The target was a rhodanese-like domain-containing protein from Bacteroidota: MDHCEIPRWQMIKSTLNNLSFDDFVKGCQSDSESVCLDVRTKEEYDGWHLPSAINLNYLSNTLADDLEKLSKNKTHYVYCRTSRRSLRICQLLKNMGFKKVFHLEDGVKDHIGG

The starting antibody Fv, with each chain numbered sequentially, was: VH: EVQLVESGGGLVQPGGSLRLSCAASEFNAILFETSWVRQAPGKGLEWVSVIDDGKIKYYADSVKGRFTISRDNSKNTLYLQMNSLRAEDTGVYYCARPFFILGNYWGQGTLVTVSS VL: DIQMTQSPSSLSASVGDRVTITCQASQDIEGFLNWYQQKPGKAPKLLIFDDGYLRTGVPSRFSASGSGTDFTFTISSLQPEDIATYYCHQDDFYRETFGQGTRLEIK

This is the structural model for those sequences.
Amino acid sequence: MDHCEIPRWQMIKSTLNNLSFDDFVKGCQSDSESVCLDVRTKEEYDGWHLPSAINLNYLSNTLADDLEKLSKNKTHYVYCRTSRRSLRICQLLKNMGFKKVFHLEDGVKDHIGG
Amino acid sequence: EVQLVESGGGLVQPGGSLRLSCAASEFNAILFETSWVRQAPGKGLEWVSVIDDGKIKYYADSVKGRFTISRDNSKNTLYLQMNSLRAEDTGVYYCARPFFILGNYWGQGTLVTVSS
Amino acid sequence: DIQMTQSPSSLSASVGDRVTITCQASQDIEGFLNWYQQKPGKAPKLLIFDDGYLRTGVPSRFSASGSGTDFTFTISSLQPEDIATYYCHQDDFYRETFGQGTRLEIK
């Protein structure tokens, strides 16, 4: 199968540590040395976010600098609304040499409460 | 802030070769998906090549077999080796990180002119 | 490869007008379309990416919608500084493609 016939996001996802929502949330809450990254917009984050998540807006002009400030030795759990933004951030962190990076499969869109 | 600076353009005869370079200002900027995009005078944008994860390389059909994308992580530099150049390869060549929204990371471009 | 066809190729409009540019993909893409603005002599600037996300600093008069094969880019109230060429771009596949561009001018 020619790689140019496979969607890019599918190729990227196959290289990541993808977790279900329940496993993701459990991981975010289980270790003080883990970091839960919400890469959605500030407006999305302010409306609702996972407990203990910090917001690093994927759309920010300073995102690259902010990611450089993260400790590569900590475990990072990354999510967004539908997983498209978080997929790319996870790939970036992995290539930057981060020790453990987990991705929320399918994002939080079906779990956003009122 | 990441900056991308292209170099290596110039005037070359058909059948000749050029090597373009794209230097990134920050160490990790070029380590990821990075593309070459070209634009012939008065024409639209045309994707040329991408390198992903340092090993995965794709090329537009118009350049496949003639152009080679590569990356030197120790120099934080992306390269495009262009062989068997044709007049239709004339244009401004940009290196870009078009798949990131981490800023507007396109270089200023370098002009390649293929003319007898 | 996926071909991206933009309409129109060029467009003239007055300040304050609503401007619409369409982009059609030759096959279904999963709604991940980018829109670039390019002013003469400058590198392209990403305005809108993926599923209609505006980049930080891009005015809210710019928007985009669509899915599958049919996509629309809109400027709700044209301003003089919006004179540029606009490109749609797909990166759902590693072999990326741009539309042929739409040149926007002020009457």

All structures, and all verdicts on whether a replacement strengthened, weakened or maintained binding, were computed rather than measured.

The first variant put leucine in place of heavy-chain Phe100, a CDR-H3 residue that rested against target Leu92. Computed binding held level, and the starting design remained the incumbent. The leucine found no lasting partner, but neighbouring heavy-chain Ile101 reached target Ile89, which may have made up for the lost hydrophobic contact.

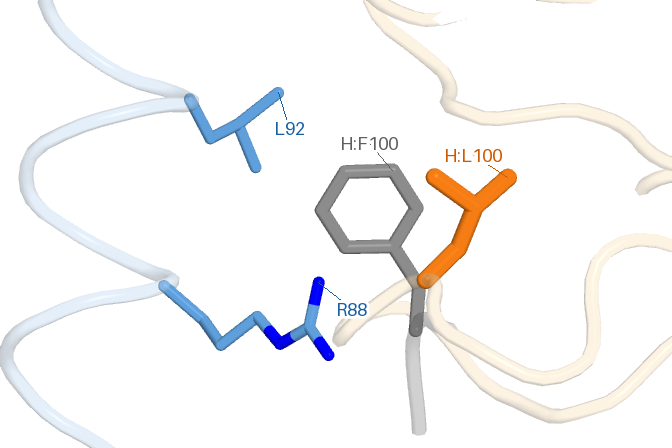
Leucine (orange) in place of heavy-chain Phe100 (gray), with target Arg88 and Leu92 (blue). The close-ups each come from a single predicted structure, whose polar contacts are dashed; the text counts only contacts that most of the models share.

Next came glutamate in place of light-chain Phe32, whose ring in CDR-L1 lay against target Arg84. There was no appreciable change in computed binding. The glutamate formed salt bridges with target Arg84 and Arg88, while light-chain Thr56 lost its hydrogen bond to the target backbone. The new ion pairs perhaps only repaid the cost of removing water from their charges.

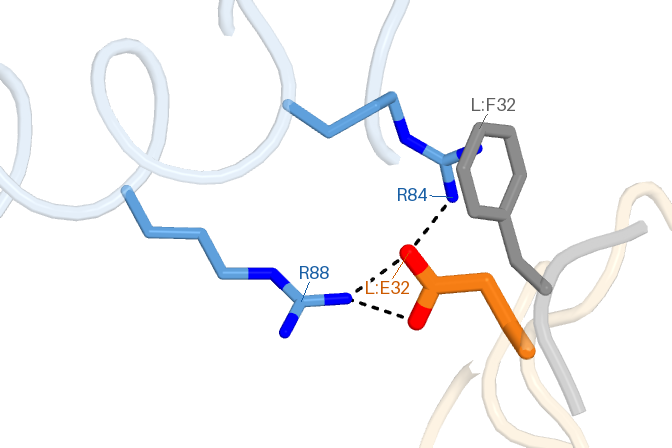
Glutamate in place of light-chain Phe32, with target Arg84 and Arg88.

Valine in place of heavy-chain Ile101 shortened a CDR-H3 side chain that touched target Tyr58. Computed binding stayed about the same. The valine only grazed that tyrosine, and light-chain Glu30 gained a salt bridge to target Arg84, so the original contact was probably either minor or compensated.

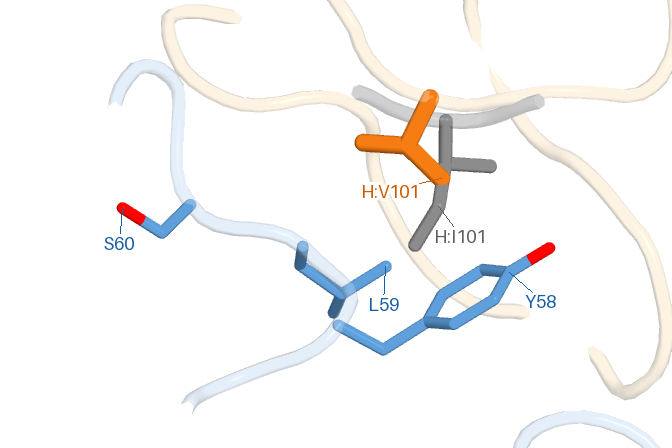
Valine in place of heavy-chain Ile101, with target Tyr58, Leu59 and Ser60.

In CDR-L3, phenylalanine was tried in place of light-chain Tyr94, which sat against target Arg8 and Met11. This left computed binding essentially unchanged. The new ring kept both contacts, suggesting that the tyrosine hydroxyl contributed little.

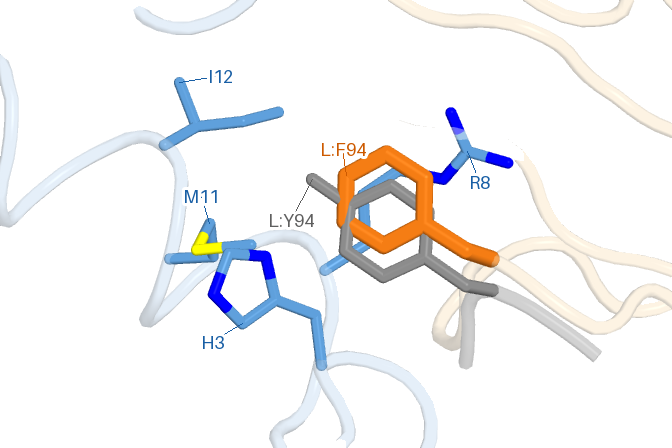
Phenylalanine in place of light-chain Tyr94, with target His3, Arg8, Met11 and Ile12.

A light-chain variant combined tyrosine in place of framework Phe49 with lysine in place of Leu54 and histidine in place of Arg55, both in CDR-L2. Only Phe49 had steady partners, target Tyr58 and Leu59. Computed binding went down, and the incumbent stayed. The antibody shifted on the target, the new tyrosine kept only Leu59, and heavy-chain Leu102 came away from target Leu63 and Ala64. An added hydroxyl may have disturbed this hydrophobic patch, although no replacement was tested separately.

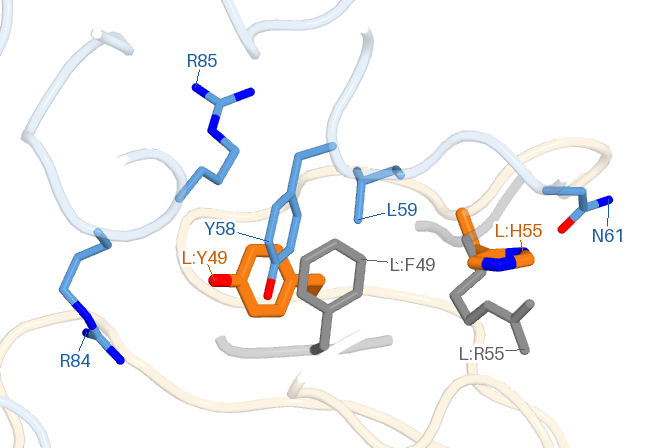
Tyrosine in place of light-chain Phe49 and histidine in place of light-chain Arg55, with target Tyr58, Leu59, Asn61, Arg84 and Arg85.

Asparagine in place of heavy-chain Leu31 altered a CDR-H1 residue that merely brushed target Asn95. The variant matched the incumbent in computed binding. The asparagine made no stable contact, as might be expected of a peripheral position.

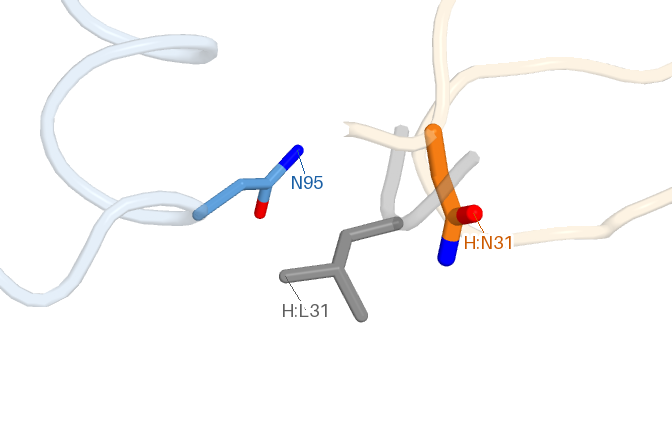
Asparagine in place of heavy-chain Leu31, with target Asn95.

Another variant carried proline in place of heavy-chain Val50 in CDR-H2, glutamine in place of heavy-chain Gly103 in CDR-H3, and tryptophan in place of light-chain Tyr94. The valine had skimmed target Arg8, the glycine had no steady partner, and the tyrosine had met target Arg8 and Met11. Computed binding hardly moved. Tryptophan preserved both of the tyrosine's contacts, suggesting room for a larger ring. Neither new heavy-chain residue engaged the target, and heavy-chain Glu33 lost its salt bridge to target Arg8.

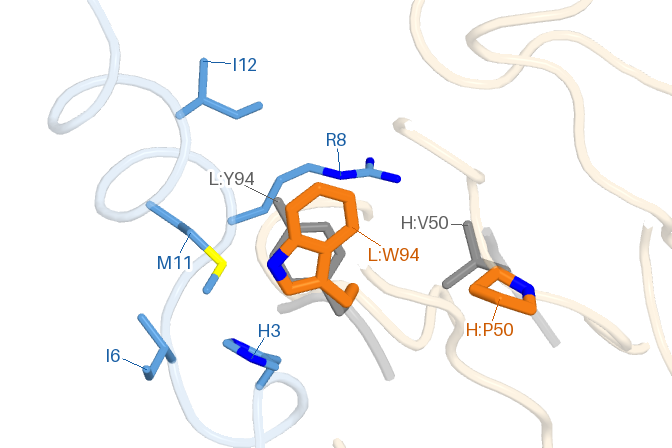
Tryptophan in place of light-chain Tyr94 and proline in place of heavy-chain Val50, with target His3, Ile6, Arg8, Met11 and Ile12.

Isoleucine in place of heavy-chain Gly103 was then combined with phenylalanine in place of light-chain Tyr53 and lysine in place of light-chain Arg95. Of these, only Tyr53 in CDR-L2 had engaged the target, touching Leu59 and Arg85 and hydrogen-bonding to the latter. Computed binding was comparable to the incumbent's. The phenylalanine retained only the packing against target Arg85, and the other two stayed unengaged, so the hydrogen bond appeared dispensable.

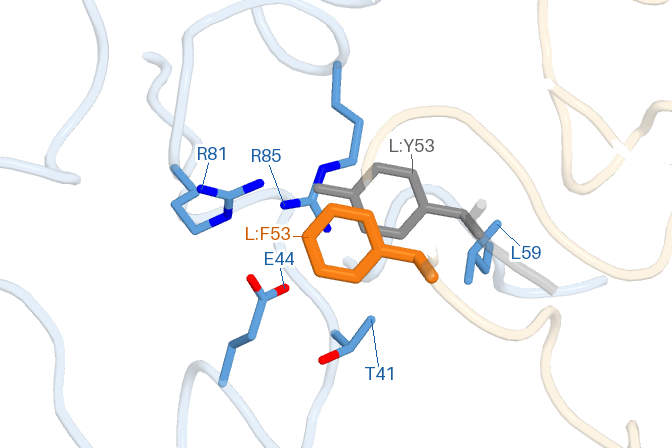
Phenylalanine in place of light-chain Tyr53, with target Thr41, Glu44, Leu59, Arg81 and Arg85.

The ninth variant had tyrosine in place of heavy-chain Asn28, leucine in place of heavy-chain Tyr58, and leucine in place of light-chain Glu30. The asparagine, in CDR-H1, had hydrogen-bonded to target Glu68, while the others lacked steady contacts. Computed binding went neither up nor down. The new tyrosine met target Ala64, the heavy-chain leucine met target Cys4, and the light-chain leucine grazed target Pro7 and Gln10. Losses elsewhere, including the salt bridge from light-chain Asp50 to target Arg88, may have cancelled these additions.

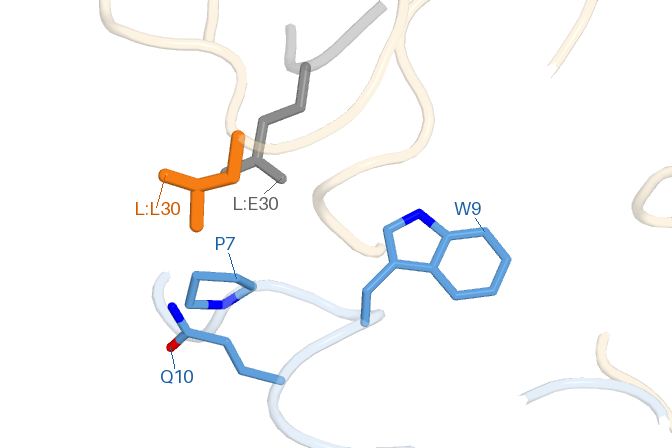
Leucine in place of light-chain Glu30, with target Pro7, Trp9 and Gln10.

Phenylalanine in place of light-chain Asp92 changed a CDR-L3 residue that had a salt bridge to target Arg84 and a backbone-to-backbone hydrogen bond with target Arg8. Computed binding went up, and this variant became the incumbent. The backbone bond survived, and the ring settled against target Pro7 and Trp9. Light-chain Phe32 also reached that tryptophan, while light-chain Asp51 took over the pairing with target Arg84. Proline and tryptophan offer good surfaces for an aromatic ring, so the gain probably came from burying them while the arginine kept a partner.

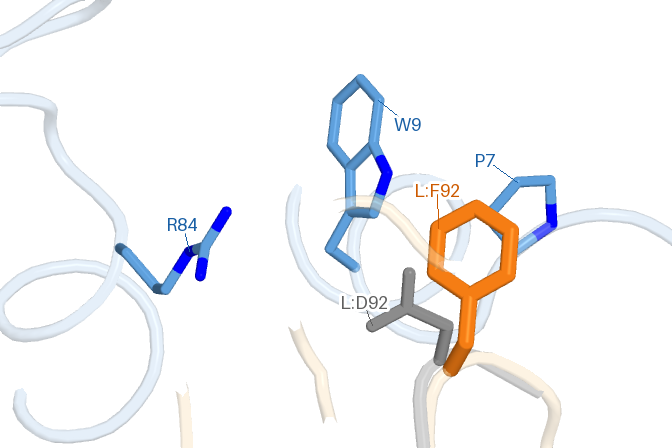
Phenylalanine in place of light-chain Asp92, with target Pro7, Trp9 and Arg84.

On that background came leucine in place of heavy-chain Ile56, tryptophan in place of light-chain Tyr53, and tryptophan in place of light-chain Phe93. The isoleucine, in CDR-H2, had no steady contact, the tyrosine had touched target Leu59 and Arg85, and the phenylalanine had lain along target Glu5, Ile6 and Pro7. Together they sent computed binding up, and all three passed into the new incumbent. The leucine reached target His3. Both tryptophans kept the earlier contacts, with position 53 adding target Thr41 and position 93 adding target Cys4. Heavy-chain Phe27 also gained target Leu92 and Met96. Broader surface burial was a plausible cause, but no single replacement could be credited.

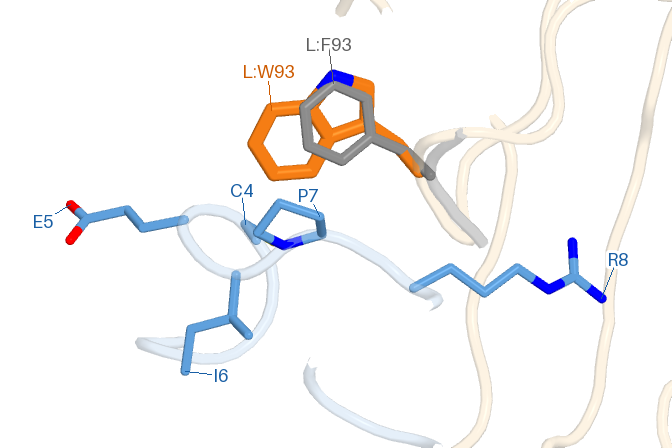
Tryptophan in place of light-chain Phe93, with target Cys4, Glu5, Ile6, Pro7 and Arg8.

Glutamate in place of light-chain Tyr94 was tested alone, exchanging the ring that lay against target Arg8 and Met11 for an acid. Computed binding went down sharply. The glutamate contacted target Ile6 and made backbone-mediated hydrogen bonds, but lost the ring's packing and formed no salt bridge with target Arg8. Heavy-chain Phe27 also lost its contacts. Since phenylalanine and tryptophan had been tolerated, this site seemed to need an aromatic surface more than a complementary charge.

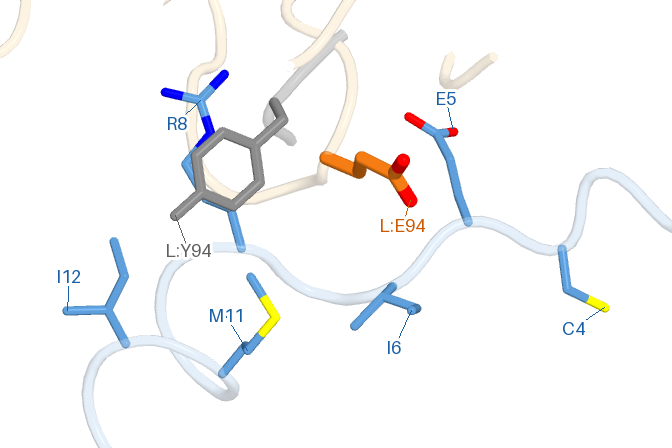
Glutamate in place of light-chain Tyr94, with target Cys4, Glu5, Ile6, Arg8, Met11 and Ile12.

The following variant joined glycine in place of heavy-chain Ile101 with glutamate in place of both light-chain Phe32 and Tyr94. In the incumbent, the isoleucine nestled among target Tyr58, Leu63, Ile89 and Leu92, the phenylalanine touched target Trp9 and Arg84, and the tyrosine touched target Arg8 and Met11. Computed binding went down. With the antibody repositioned, the glycine only brushed target Ser60 and Asn61, light-chain Glu32 paired with target Arg84, and light-chain Glu94 lay against target Glu5 and Ile6. Lost nonpolar packing probably mattered, though the contacts did not clearly explain why the drop was smaller than with Glu94 alone.

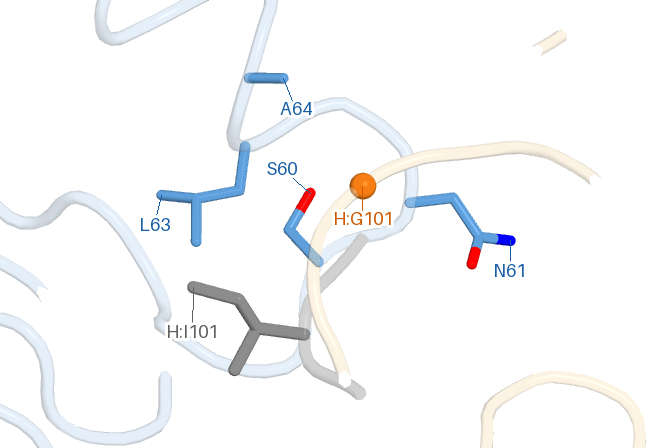
Glycine in place of heavy-chain Ile101, with the earlier binder overlaid on the new pose, near target Ser60, Asn61, Leu63 and Ala64.

Methionine in place of heavy-chain Ile101 was accompanied by leucine in place of light-chain Phe49 and isoleucine in place of light-chain Tyr94. The original residues had contacted, respectively, the hydrophobic cluster around target Leu63, target Tyr58 and Leu59, and target Arg8 and Met11. This combination brought computed binding down. The leucine kept both partners, but the methionine made only glancing contacts and the new isoleucine missed target Met11. Hydrophobicity without the matching shape was apparently insufficient, though the individual effects could not be separated.

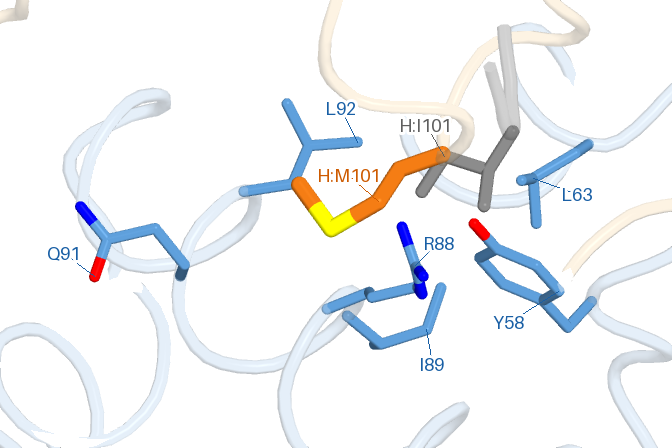
Methionine in place of heavy-chain Ile101, with target Tyr58, Leu63, Arg88, Ile89, Gln91 and Leu92.

A further variant introduced valine in place of heavy-chain Ile30, glutamate in place of heavy-chain Lys55, and glutamate in place of light-chain Tyr94. Only the tyrosine had steady partners, target Arg8 and Met11. Computed binding went far down. The antibody shifted, neither new heavy-chain residue engaged, and the light-chain glutamate made just a backbone hydrogen bond with target Ile6. Removing the ring could have accounted for the result, since that replacement alone had caused a large drop.

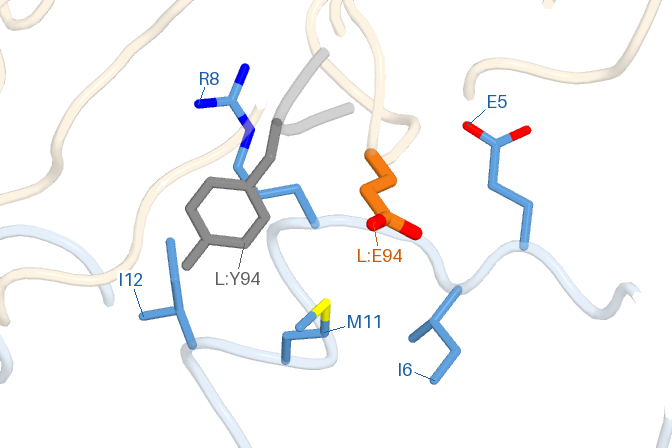
Glutamate in place of light-chain Tyr94, with target Glu5, Ile6, Arg8, Met11 and Ile12.

Tyrosine in place of heavy-chain Phe27 was tried with methionine in place of light-chain Asp51 and aspartate in place of light-chain Glu96. The phenylalanine, in CDR-H1, had covered target Glu68, Leu92 and Met96, while the two acids had formed salt bridges with target Arg84 and Arg8, respectively. Computed binding went down by a wide margin. The tyrosine and methionine held no steady contacts, and the shorter aspartate scarcely reached target Arg8. Losing a hydrophobic patch and both ion pairs was the likely cause, in unknown proportions.

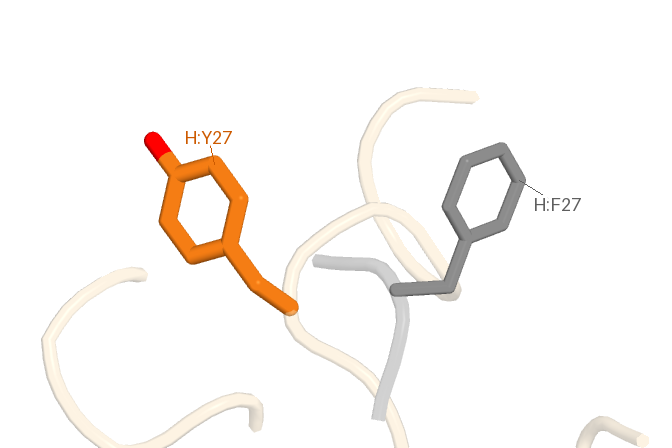
Tyrosine in place of heavy-chain Phe27, with the earlier binder overlaid on the new pose and no target residue near enough to draw.

The best design was the eleventh variant, carrying heavy-chain Leu56 and light-chain Trp53, Phe92 and Trp93. Its computed binding was far above that of the starting design, and its interface was predicted with moderate confidence.

Its sequence was: VH: EVQLVESGGGLVQPGGSLRLSCAASEFNAILFETSWVRQAPGKGLEWVSVIDDGKLKYYADSVKGRFTISRDNSKNTLYLQMNSLRAEDTGVYYCARPFFILGNYWGQGTLVTVSS VL: DIQMTQSPSSLSASVGDRVTITCQASQDIEGFLNWYQQKPGKAPKLLIFDDGWLRTGVPSRFSASGSGTDFTFTISSLQPEDIATYYCHQDFWYRETFGQGTRLEIK

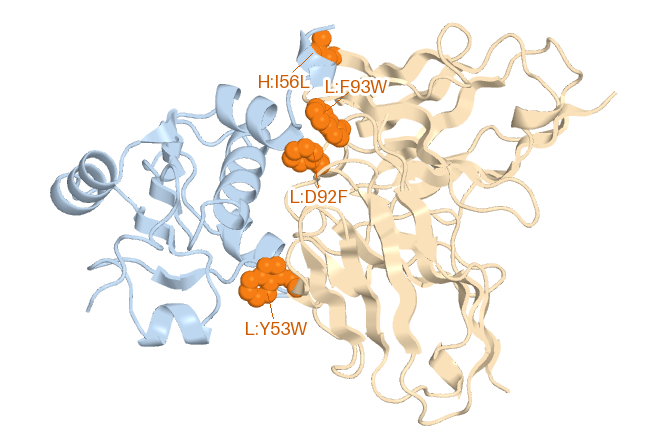
The final complex, with the target pale blue, the binder pale orange and side chains that differ from the start as orange spheres.

Overall, the predictions favored aromatic CDR-L3 side chains along the target's N-terminal stretch: light-chain Phe92 against target Pro7 and Trp9, light-chain Trp93 along target Cys4 to Pro7, and a ring at light-chain position 94 against target Arg8 and Met11. Only Phe92 was shown to raise computed binding by itself. The target's other hydrophobic surface, including Tyr58, Leu59, Leu63, Leu92 and Met96, was covered by heavy-chain Phe27 and Phe99 to Leu102, together with light-chain Phe49 and Trp53. The favored design also paired acids with the target's arginines: heavy-chain Glu33 and light-chain Glu96 with Arg8, light-chain Asp51 with Arg84, and light-chain Asp50 and Asp91 with Arg88.

The predictions argued most clearly against glutamate at light-chain position 94. Less certainly, because the replacements came in groups, they disfavored glycine or methionine at heavy-chain position 101 and disturbing heavy-chain Phe27 or light-chain Phe49, Asp51 and Glu96. Extra salt bridges brought no evident benefit on their own. What the predictions favored was wider aromatic packing that left the target's arginines paired.